# Fitting a minibinder to a Helicobacter Se/S carrier-like protein

The target is a Helicobacter protein with a putative Se/S carrier protein-like domain, and the sequence used here may cover only part of it. The binding site combines the face of a helix, the edge of a neighboring strand and the surrounding loops.

Target sequence: MIFQGYLIFPTTSAAFVASRALASPSFAKFGLIFEHCPAPREYSHDCTLAIYLESTKEDFSKEEILYLSTEFENLLAQKEIAFKFVCTSEKS

Starting binder, 85 residues: GKVRRRLPDGTIVEFDSDEGRLYVMASDNKYVVLPKEYFIRILIREGIYSSSPDAEYFSDEEILEKFIELLDRMEEKYLEELAQQ

Here is the predicted structure of the unmutated complex.
């Protein structure tokens, strides 16, 4: 699995509620896996979802990043979950 | 081994004791992963599990039950947090 970025949440409870919403077929074509982890020090949150790709997938294009950002918003806004999406990988 | 349960909302939860990982799934796709060691720390912090020695004696099914309890507790806390904004 290859690290791609973070979904960052204001509380542990928000991250866990989000995790159920994110278990969605919308992401199957991207080979995404989300993993609960402690927040990086620069964000000072209790819980973060690290975003990984299966090793056989390519890094995201700008269009794919925009699509994912939209899908995260669609799924999480239904639960009024605040989040920040940070993608550290992009095709050059 | 693997133990799993379908929740009322259709979500599937699984504990894989060989990997030491908890999963939230849709059908056979494992979308969200929670490492067991991090899960135990959260259980202690949330008061669902009072101290460390007993964790090594939980069966795989008990681990899955604690995971379901944690998910329910987090839903309740989140609704309380929303009500306070």
């Amino acid at each position: 699995m290859i690290f791609q970025g973070y979904l960052i949440f204001p509380t542990t409870s928000a991250a866990f509620v989000a995790s159920r919403a994110l278990a969605s077929p919308s992401f199957a074509k991207f080979g995404l896996i989300f993993e609960h982890c402690p927040a990086p020090r620069e964000y000072s949150h209790d819980c973060t979802l690290a975003i990984y790709l299966e090793s056989t997938k390519e890094d995201f294009s700008k269009e794919e990043i925009l699509y994912l950002s939209t899908e995260f918003e669609n799924l999480l806004a239904q639960k009024e979950i605040a989040f920040k999406f940070v993608c550290t990988s992009e095709k050059s | 081994g693997k133990v799993r349960r379908r929740l009322p909302d259709g979500t599937i939860v699984e504990f894989d004791s060989d990997e030491g990982r908890l999963y939230v799934m849709a059908s056979d796709n494992k979308y969200v992963v929670l490492p067991k060691e991090y899960f135990i720390r959260i259980l202690i912090r949330e008061g669902i599990y009072s101290s460390s020695p007993d964790a090594e004696y939980f069966s795989d099914e008990e681990i899955l039950e604690k995971f379901i309890e944690l998910l329910d507790r987090m839903e309740e806390k989140y609704l309380e947090e929303l009500a306070q904004q």

At the outset, the binder's fourth strand pairs with the target's strand at F34 and H36. The binder's two helices gather around target F16, and the second continues past target S13 and V17 toward target I81.

All structures here are modeled, so every effect on binding is a prediction and not a measurement. Each trial applies several changes to the reference, the best design so far, which begins as the starting binder. Changes always refer to binder residues.

## Along the binder's helices

What happens with V33→A, P35→V, M74→F and E81→W? The design ranks far worse. On the second helix, F74 covers the same target residues as methionine did: T12, S13 and F16. W81 rests against target P10 and T11 but lacks glutamate's hydrogen bonds to target T11 and S13, a plausible cost. On the pairing strand, A33 and V35 both draw back from target E35.

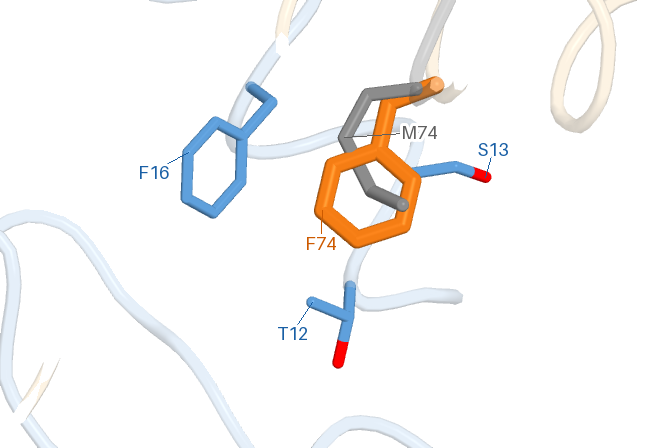
M74→F beside target T12, S13 and F16, with the old side chain gray, the new one orange and target residues blue. In every panel, a dashed line is a polar contact in that particular model; the description keeps to bonds found in a majority of the models.

How does the binder fare with R4→Q, L34→T, Y38→K and Y78→H? It ranks worse. T34 hydrogen-bonds to target H36 but gives up leucine's contact with target F16. On the first helix, K38 only grazes the target C37 and P38 that tyrosine lay against. H78 keeps target V17 and I81 while releasing S13 and A14, and position 4 stays out of the interface.

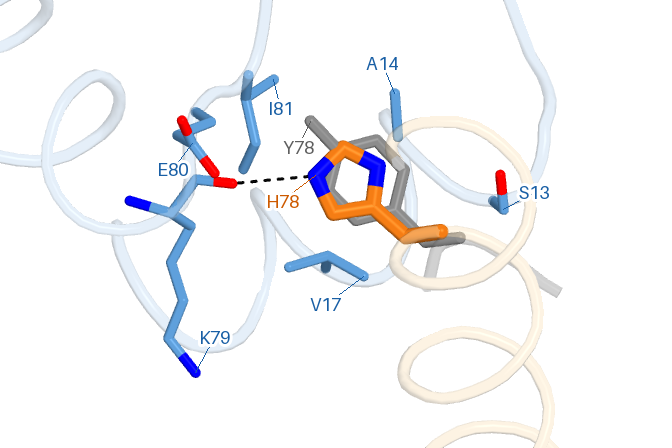
Y78→H among target S13, A14, V17 and K79 to I81.

What about A26→S, Y38→N, K77→R and Y78→K? This set is computed to be unfavorable. S26 gains a hydrogen bond to the backbone of target A23, R77 settles against target S13, and K78 still reaches target V17 and I81. N38, however, has no lasting contact, so the missing aromatic ring may outweigh the gains.

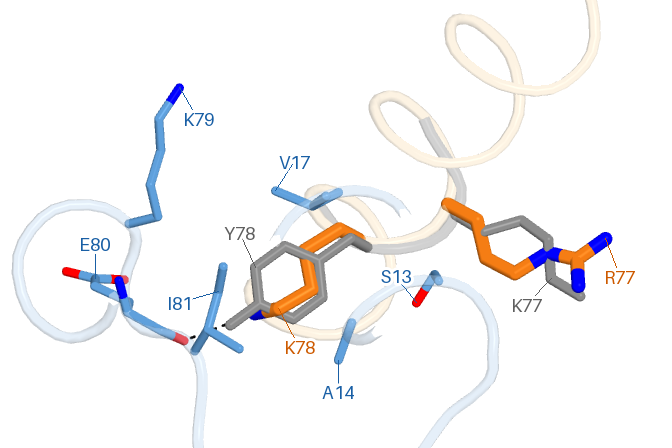
Y78→K and K77→R near target S13, A14, V17 and K79 to I81.

## Polar contacts around the rim

How do V33→E, Y38→F, R45→M and E81→R work together? The variant is less likely to bind, by the model. F38 preserves the ring's packing, but without a hydroxyl it loses the hydrogen bond to the backbone of target D46. M45 and R81 drop the hydrogen bonds to target T11, T12 and S13. E33 also brings a negative charge close to target E35, where repulsion is expected.

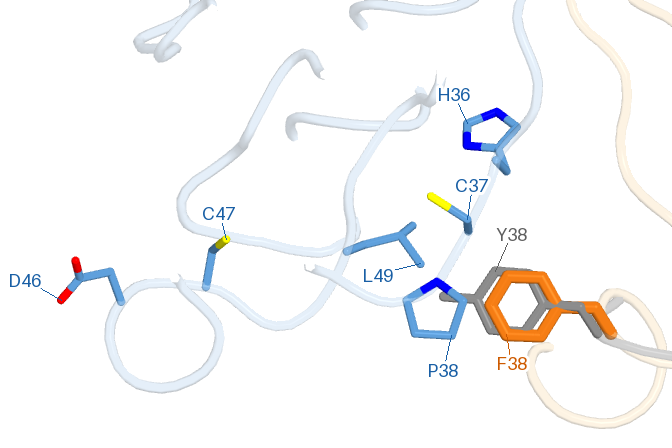
Y38→F beside target H36, C37, P38, D46 and L49.

What follows from D9→Y, N29→A, M74→R and E81→S? The design ranks far worse, and the model cannot place it reliably on the target. With no new contacts to read, we can only note what is removed: the salt bridge from binder D9 to target R20, the methionine against target F16, and the glutamate that bonds to target T11 and S13. Position 29 had little contact to lose.

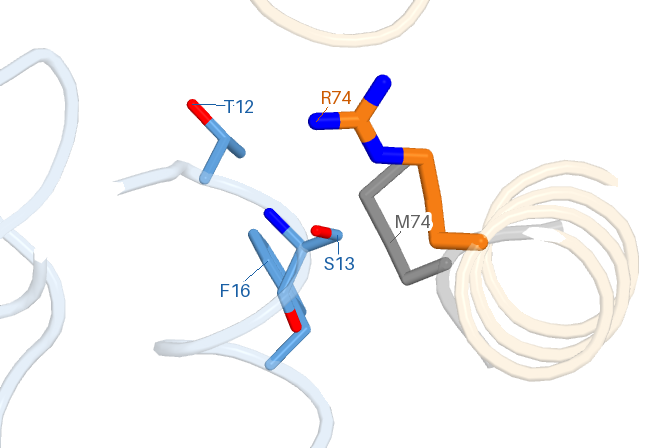
M74→R near target T12, S13 and F16, with the variant laid onto the reference pose.

And D9→Q, K30→R, Y78→N and E81→I? Together they are computed to be unfavorable. R30, at the start of the pairing strand, finds new contacts from target S24 to A28. The other changes all give ground: neutral Q9 cannot form the salt bridge with target R20, the shorter N78 retains only target V17, and I81 has no polar group for target T11 or S13.

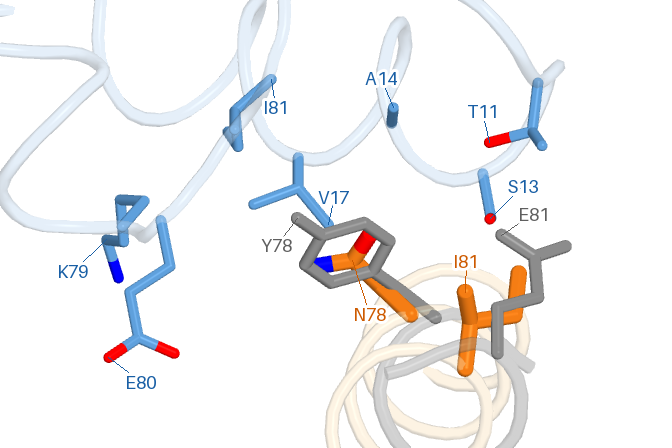
Y78→N and E81→I near target T11, S13, A14, V17 and K79 to I81.

## Around target F16 and V17

What comes of L7→F, A26→V, L34→T and I42→K? The result ranks far worse. T34 again exchanges target F16 for a hydrogen bond to target H36, while K42 lies against target T12 and F16. A charged residue and a polar one now replace two hydrocarbon side chains around that ring, which probably suits it poorly. V26 meets target A23, and F7 remains at the fringe.

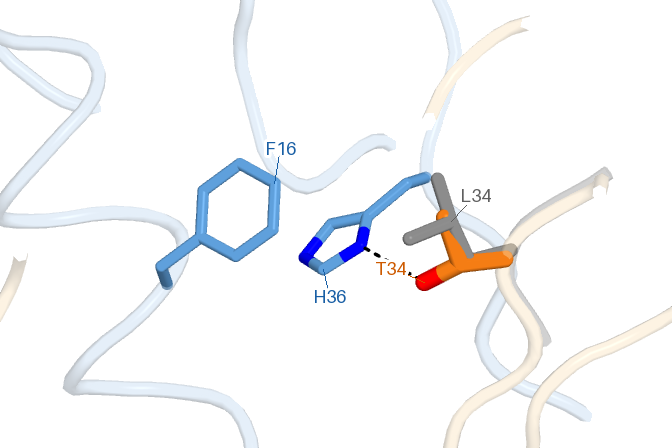
L34→T beside target F16 and H36.

Where do E14→V, L34→I, E37→D and Y78→H leave the design? It ranks about level with the reference, which stays. Positions 14 and 37 have no steady contact before or after, and I34 keeps target H36 but loses F16. H78 holds target V17, I81 and the K79 backbone, while binder E75 gains contacts with target V17 and R20. Tyrosine's wider reach appears dispensable in this setting.

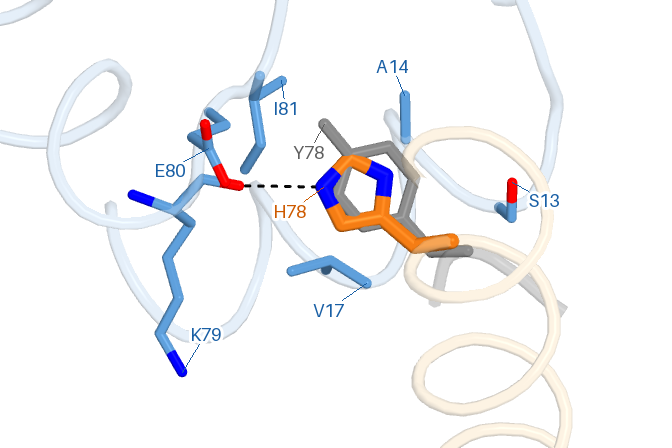
Y78→H with target S13, A14, V17 and K79 to I81.

What is the effect of L7→Y, M74→D, E75→R and Y78→L? They are computed to be strongly unfavorable, and no dependable binding pose emerges. On the old pose, D74 would put a charge against target F16, and the leucine at 78 could not hydrogen-bond to the target backbone at K79 to I81. Either might matter, as might the charge reversal at 75.

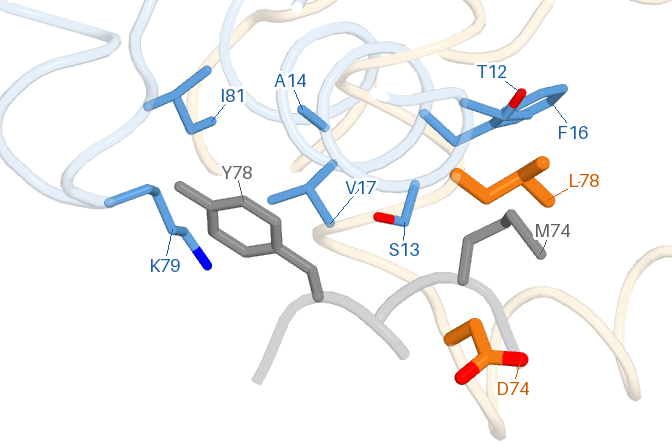
Y78→L and M74→D near target T12, F16, V17, K79 and I81, with the variant laid onto the reference pose.

How does the model treat V32→I, Y38→H, L71→V and E81→A? It finds the variant much less likely to bind. I32 keeps the same partners, target S19 and F34. H38 touches target P38 and L49 but loses H36, V71 shifts from target F16 to R20, and A81 is too short to reach anything. Thinner cover on target F16 and the lost hydrogen bonds are both possible causes.

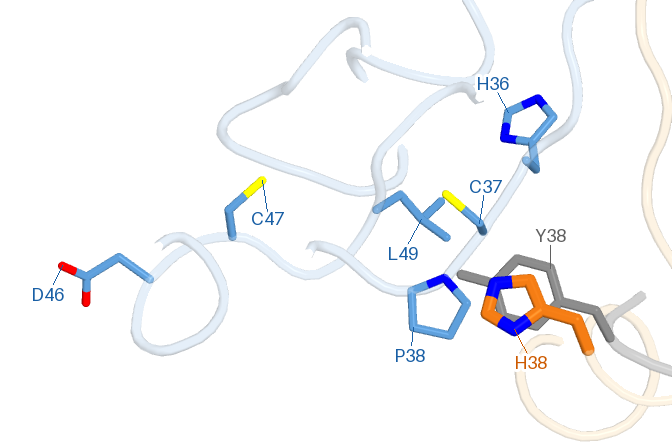
Y38→H near target H36, C37, P38, D46 and L49.

What do V33→N, L71→Q and M74→Y do? The design ranks worse. N33 keeps the strand pairing and adds a hydrogen bond to the backbone of target F34, and Y74 has the same partners as methionine. Polar Q71 merely brushes target F16, where leucine packed. That loss may count, as may a ring at 74 fitting less well than a flexible chain.

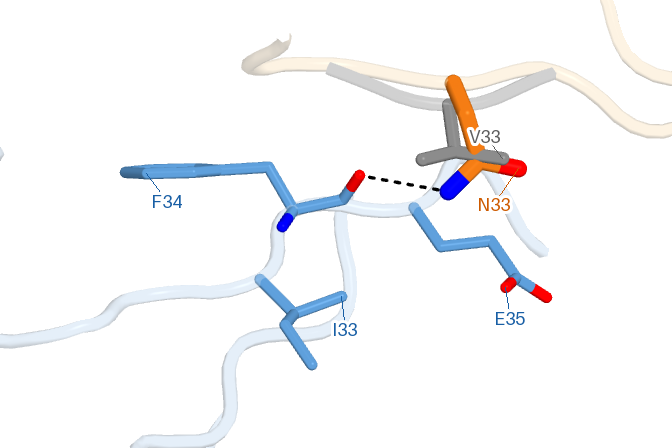
V33→N beside target I33, F34 and E35.

What about T11→V, L34→V, I42→V and Y78→H? This combination ranks better, and all four changes enter the reference. V34 and V42 are smaller than their predecessors but still nonpolar, and both stay on target F16, which binder Y38 now reaches too. Binder V32 picks up target L22, while V11 makes no steady contact. A closer fit around target F16 is a reasonable guess. H78 makes the same contacts as in trials that brought no gain, so it cannot take the credit alone.

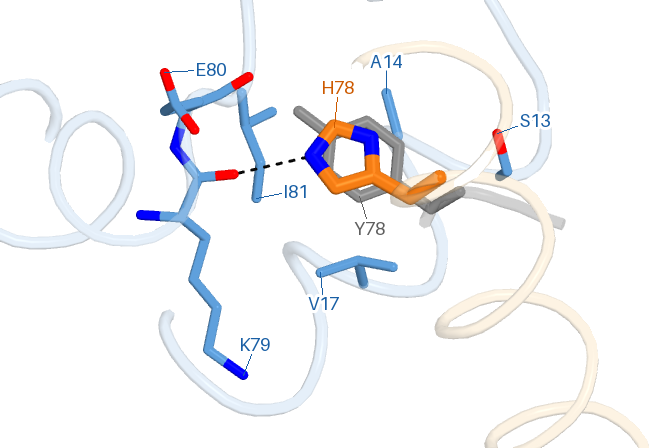
Y78→H facing target V17, K79 and I81, with S13, A14 and E80 nearby.

## The binder's sheet against the target helix

How do V24→L, V33→R and V42→T compare with this reference? The ranking is essentially unchanged, and none is carried forward. L24, on the third strand, sits on target S19 as valine did, and the similarly shaped T42 stays on target F16. R33 and binder R21 both form salt bridges with target E35, yet the complementary charges bring no net predicted gain.

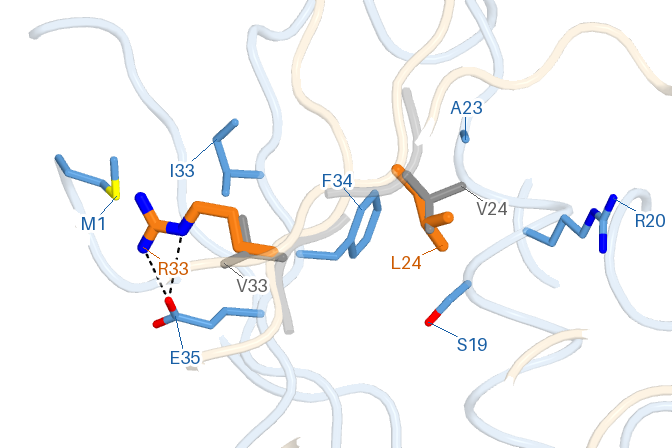
V33→R and V24→L near target S19, R20, A23, I33, F34 and E35.

What happens with Y31→M, L71→M and E81→N? The computed effect is about neutral, so the reference stands. M31 preserves the backbone pairing with target F34 and reaches target A23, F27 and A28, while M71 leans on target R20. N81 loses target T11 but keeps a hydrogen bond to S13. That bond may matter more than the negative charge at this position.

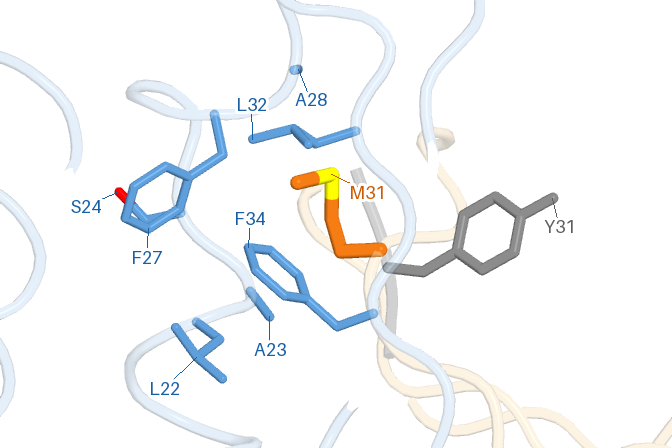
Y31→M among target L22, A23, S24, F27, A28, L32 and F34.

And V24→M, V42→I and F67→A? The variant is less likely to bind, by the model. M24 moves from target S19 to R20. I42 touches target T12 and F16, but binder V34 loses F16 and binder V32 loses target L22. F67 only skimmed the target, so replacing it with alanine may act by hollowing the binder's own core.

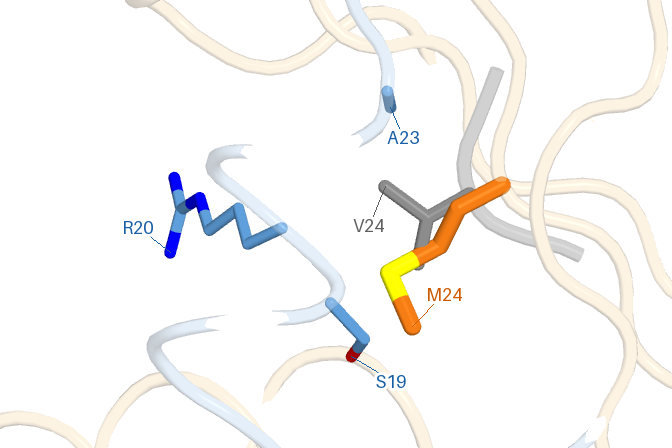
V24→M near target S19, R20 and A23.

What results from L7→D, V24→H, V32→T and R45→T? They are computed to be unfavorable. D7 gains a salt bridge with target R20, and H24 touches target S19 and R20. Against that, T32 brings a hydroxyl next to target F34 and loses L22, and T45 no longer hydrogen-bonds to target T12. The polar additions seem not to repay these losses.

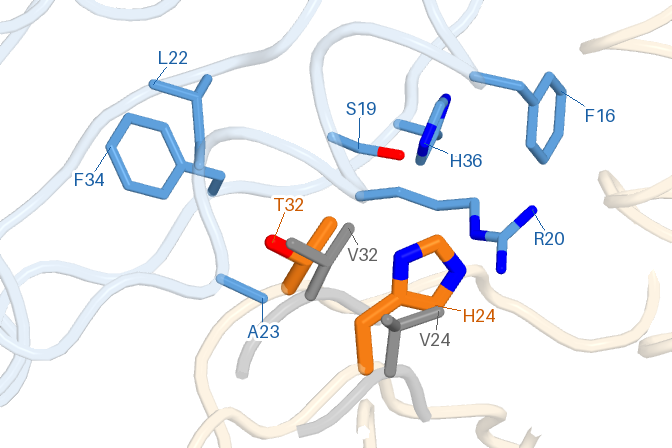
V32→T and V24→H near target F16, S19, R20, L22, A23, F34 and H36.

## The pairing strand and the target's F27 to L32 stretch

How do V24→L, K30→H and V33→A fare? The design is more likely to bind, by the model, and becomes the reference. K30 simply lay against target A28 and L32. H30 adds packing on target F27 and G31 and hydrogen-bonds to the backbone of target L22, G31 and L32, a job suited to a compact ring with polar nitrogens. L24 stays on target S19, and A33 keeps the strand pairing. Both appeared earlier in sets that brought no gain, making H30 the likeliest contributor, though it is not tested alone.

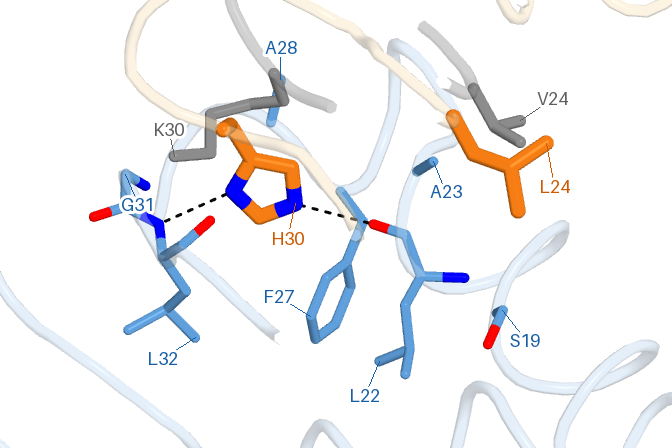
K30→H and V24→L among target S19, L22, A23, F27, A28, G31 and L32.

What is the effect of L7→M, R21→I, L24→V and H30→A? The variant ranks worse. A30 touches only target S24, without histidine's hydrogen bonds, and I21 loses the salt bridge with target E35. V24 still meets target S19, and M7 stays peripheral. This fits a role for H30, although the lost salt bridge could also explain it.

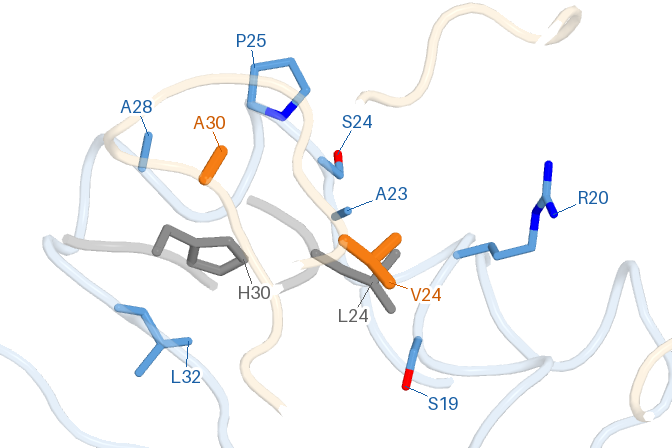
H30→A and L24→V near target S19, R20, A23, S24, P25, A28 and L32.

What comes of V11→S, R21→K, Y31→F and E81→P? The outcome is computed to be strongly unfavorable. K21 keeps the salt bridge with target E35, but S11 loses valine's contact with target A23, and F31 pairs with target F34 without the former backbone bond to L32. P81 abandons target T11 and S13, and proline may also disturb the end of the binder's helix.

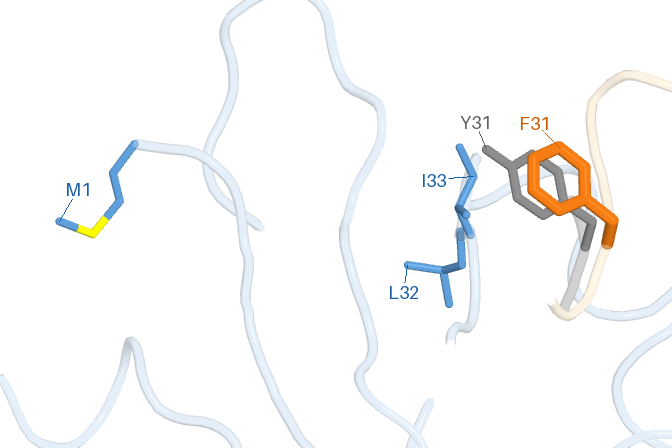
Y31→F beside target M1, L32 and I33.

## The whole interface

The best design overall carries T11→V, V24→L, K30→H, V33→A, L34→V, I42→V and Y78→H. It ranks better than the starting binder, and its predicted interface is confident.

Final sequence: GKVRRRLPDGVIVEFDSDEGRLYLMASDNHYVAVPKEYFIRVLIREGIYSSSPDAEYFSDEEILEKFIELLDRMEEKHLEELAQQ

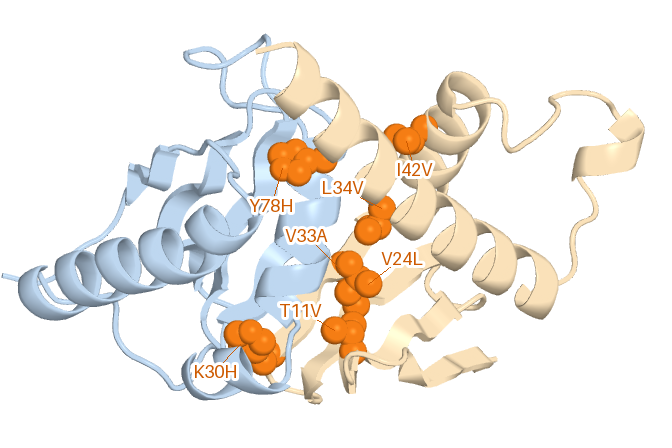
The final complex, with the target pale blue, the binder pale orange and the side chains that differ from the start as orange spheres.

Because changes always come in groups, the preferences at single positions are inferences. The predictions favor a binder strand whose backbone, at 31 and 33, pairs with target L32, F34 and H36. Alanine is enough at 33, and histidine at 30 appears to secure the adjoining target backbone.

Around target F16, they favor modest nonpolar side chains at binder 34 and 42, with tyrosine at 38 and methionine at 74. Valine at binder 32 and leucine at 24 cover target S19, and histidine at 78 serves target V17, I81 and the K79 backbone. At the rim, they favor binder R45 for target T12, a hydrogen-bonding glutamate or asparagine at 81 for target S13, and charge pairs from binder D9 to target R20 and binder R21 to target E35.

The predictions argue against charges beside target F16, threonine at binder 34, an acid facing target E35, and side chains at 81 that lose the bond to target S13. Every set that replaces binder Y38 or M74 ranks worse, and an added hydrogen bond or salt bridge often fails to make up for losses elsewhere.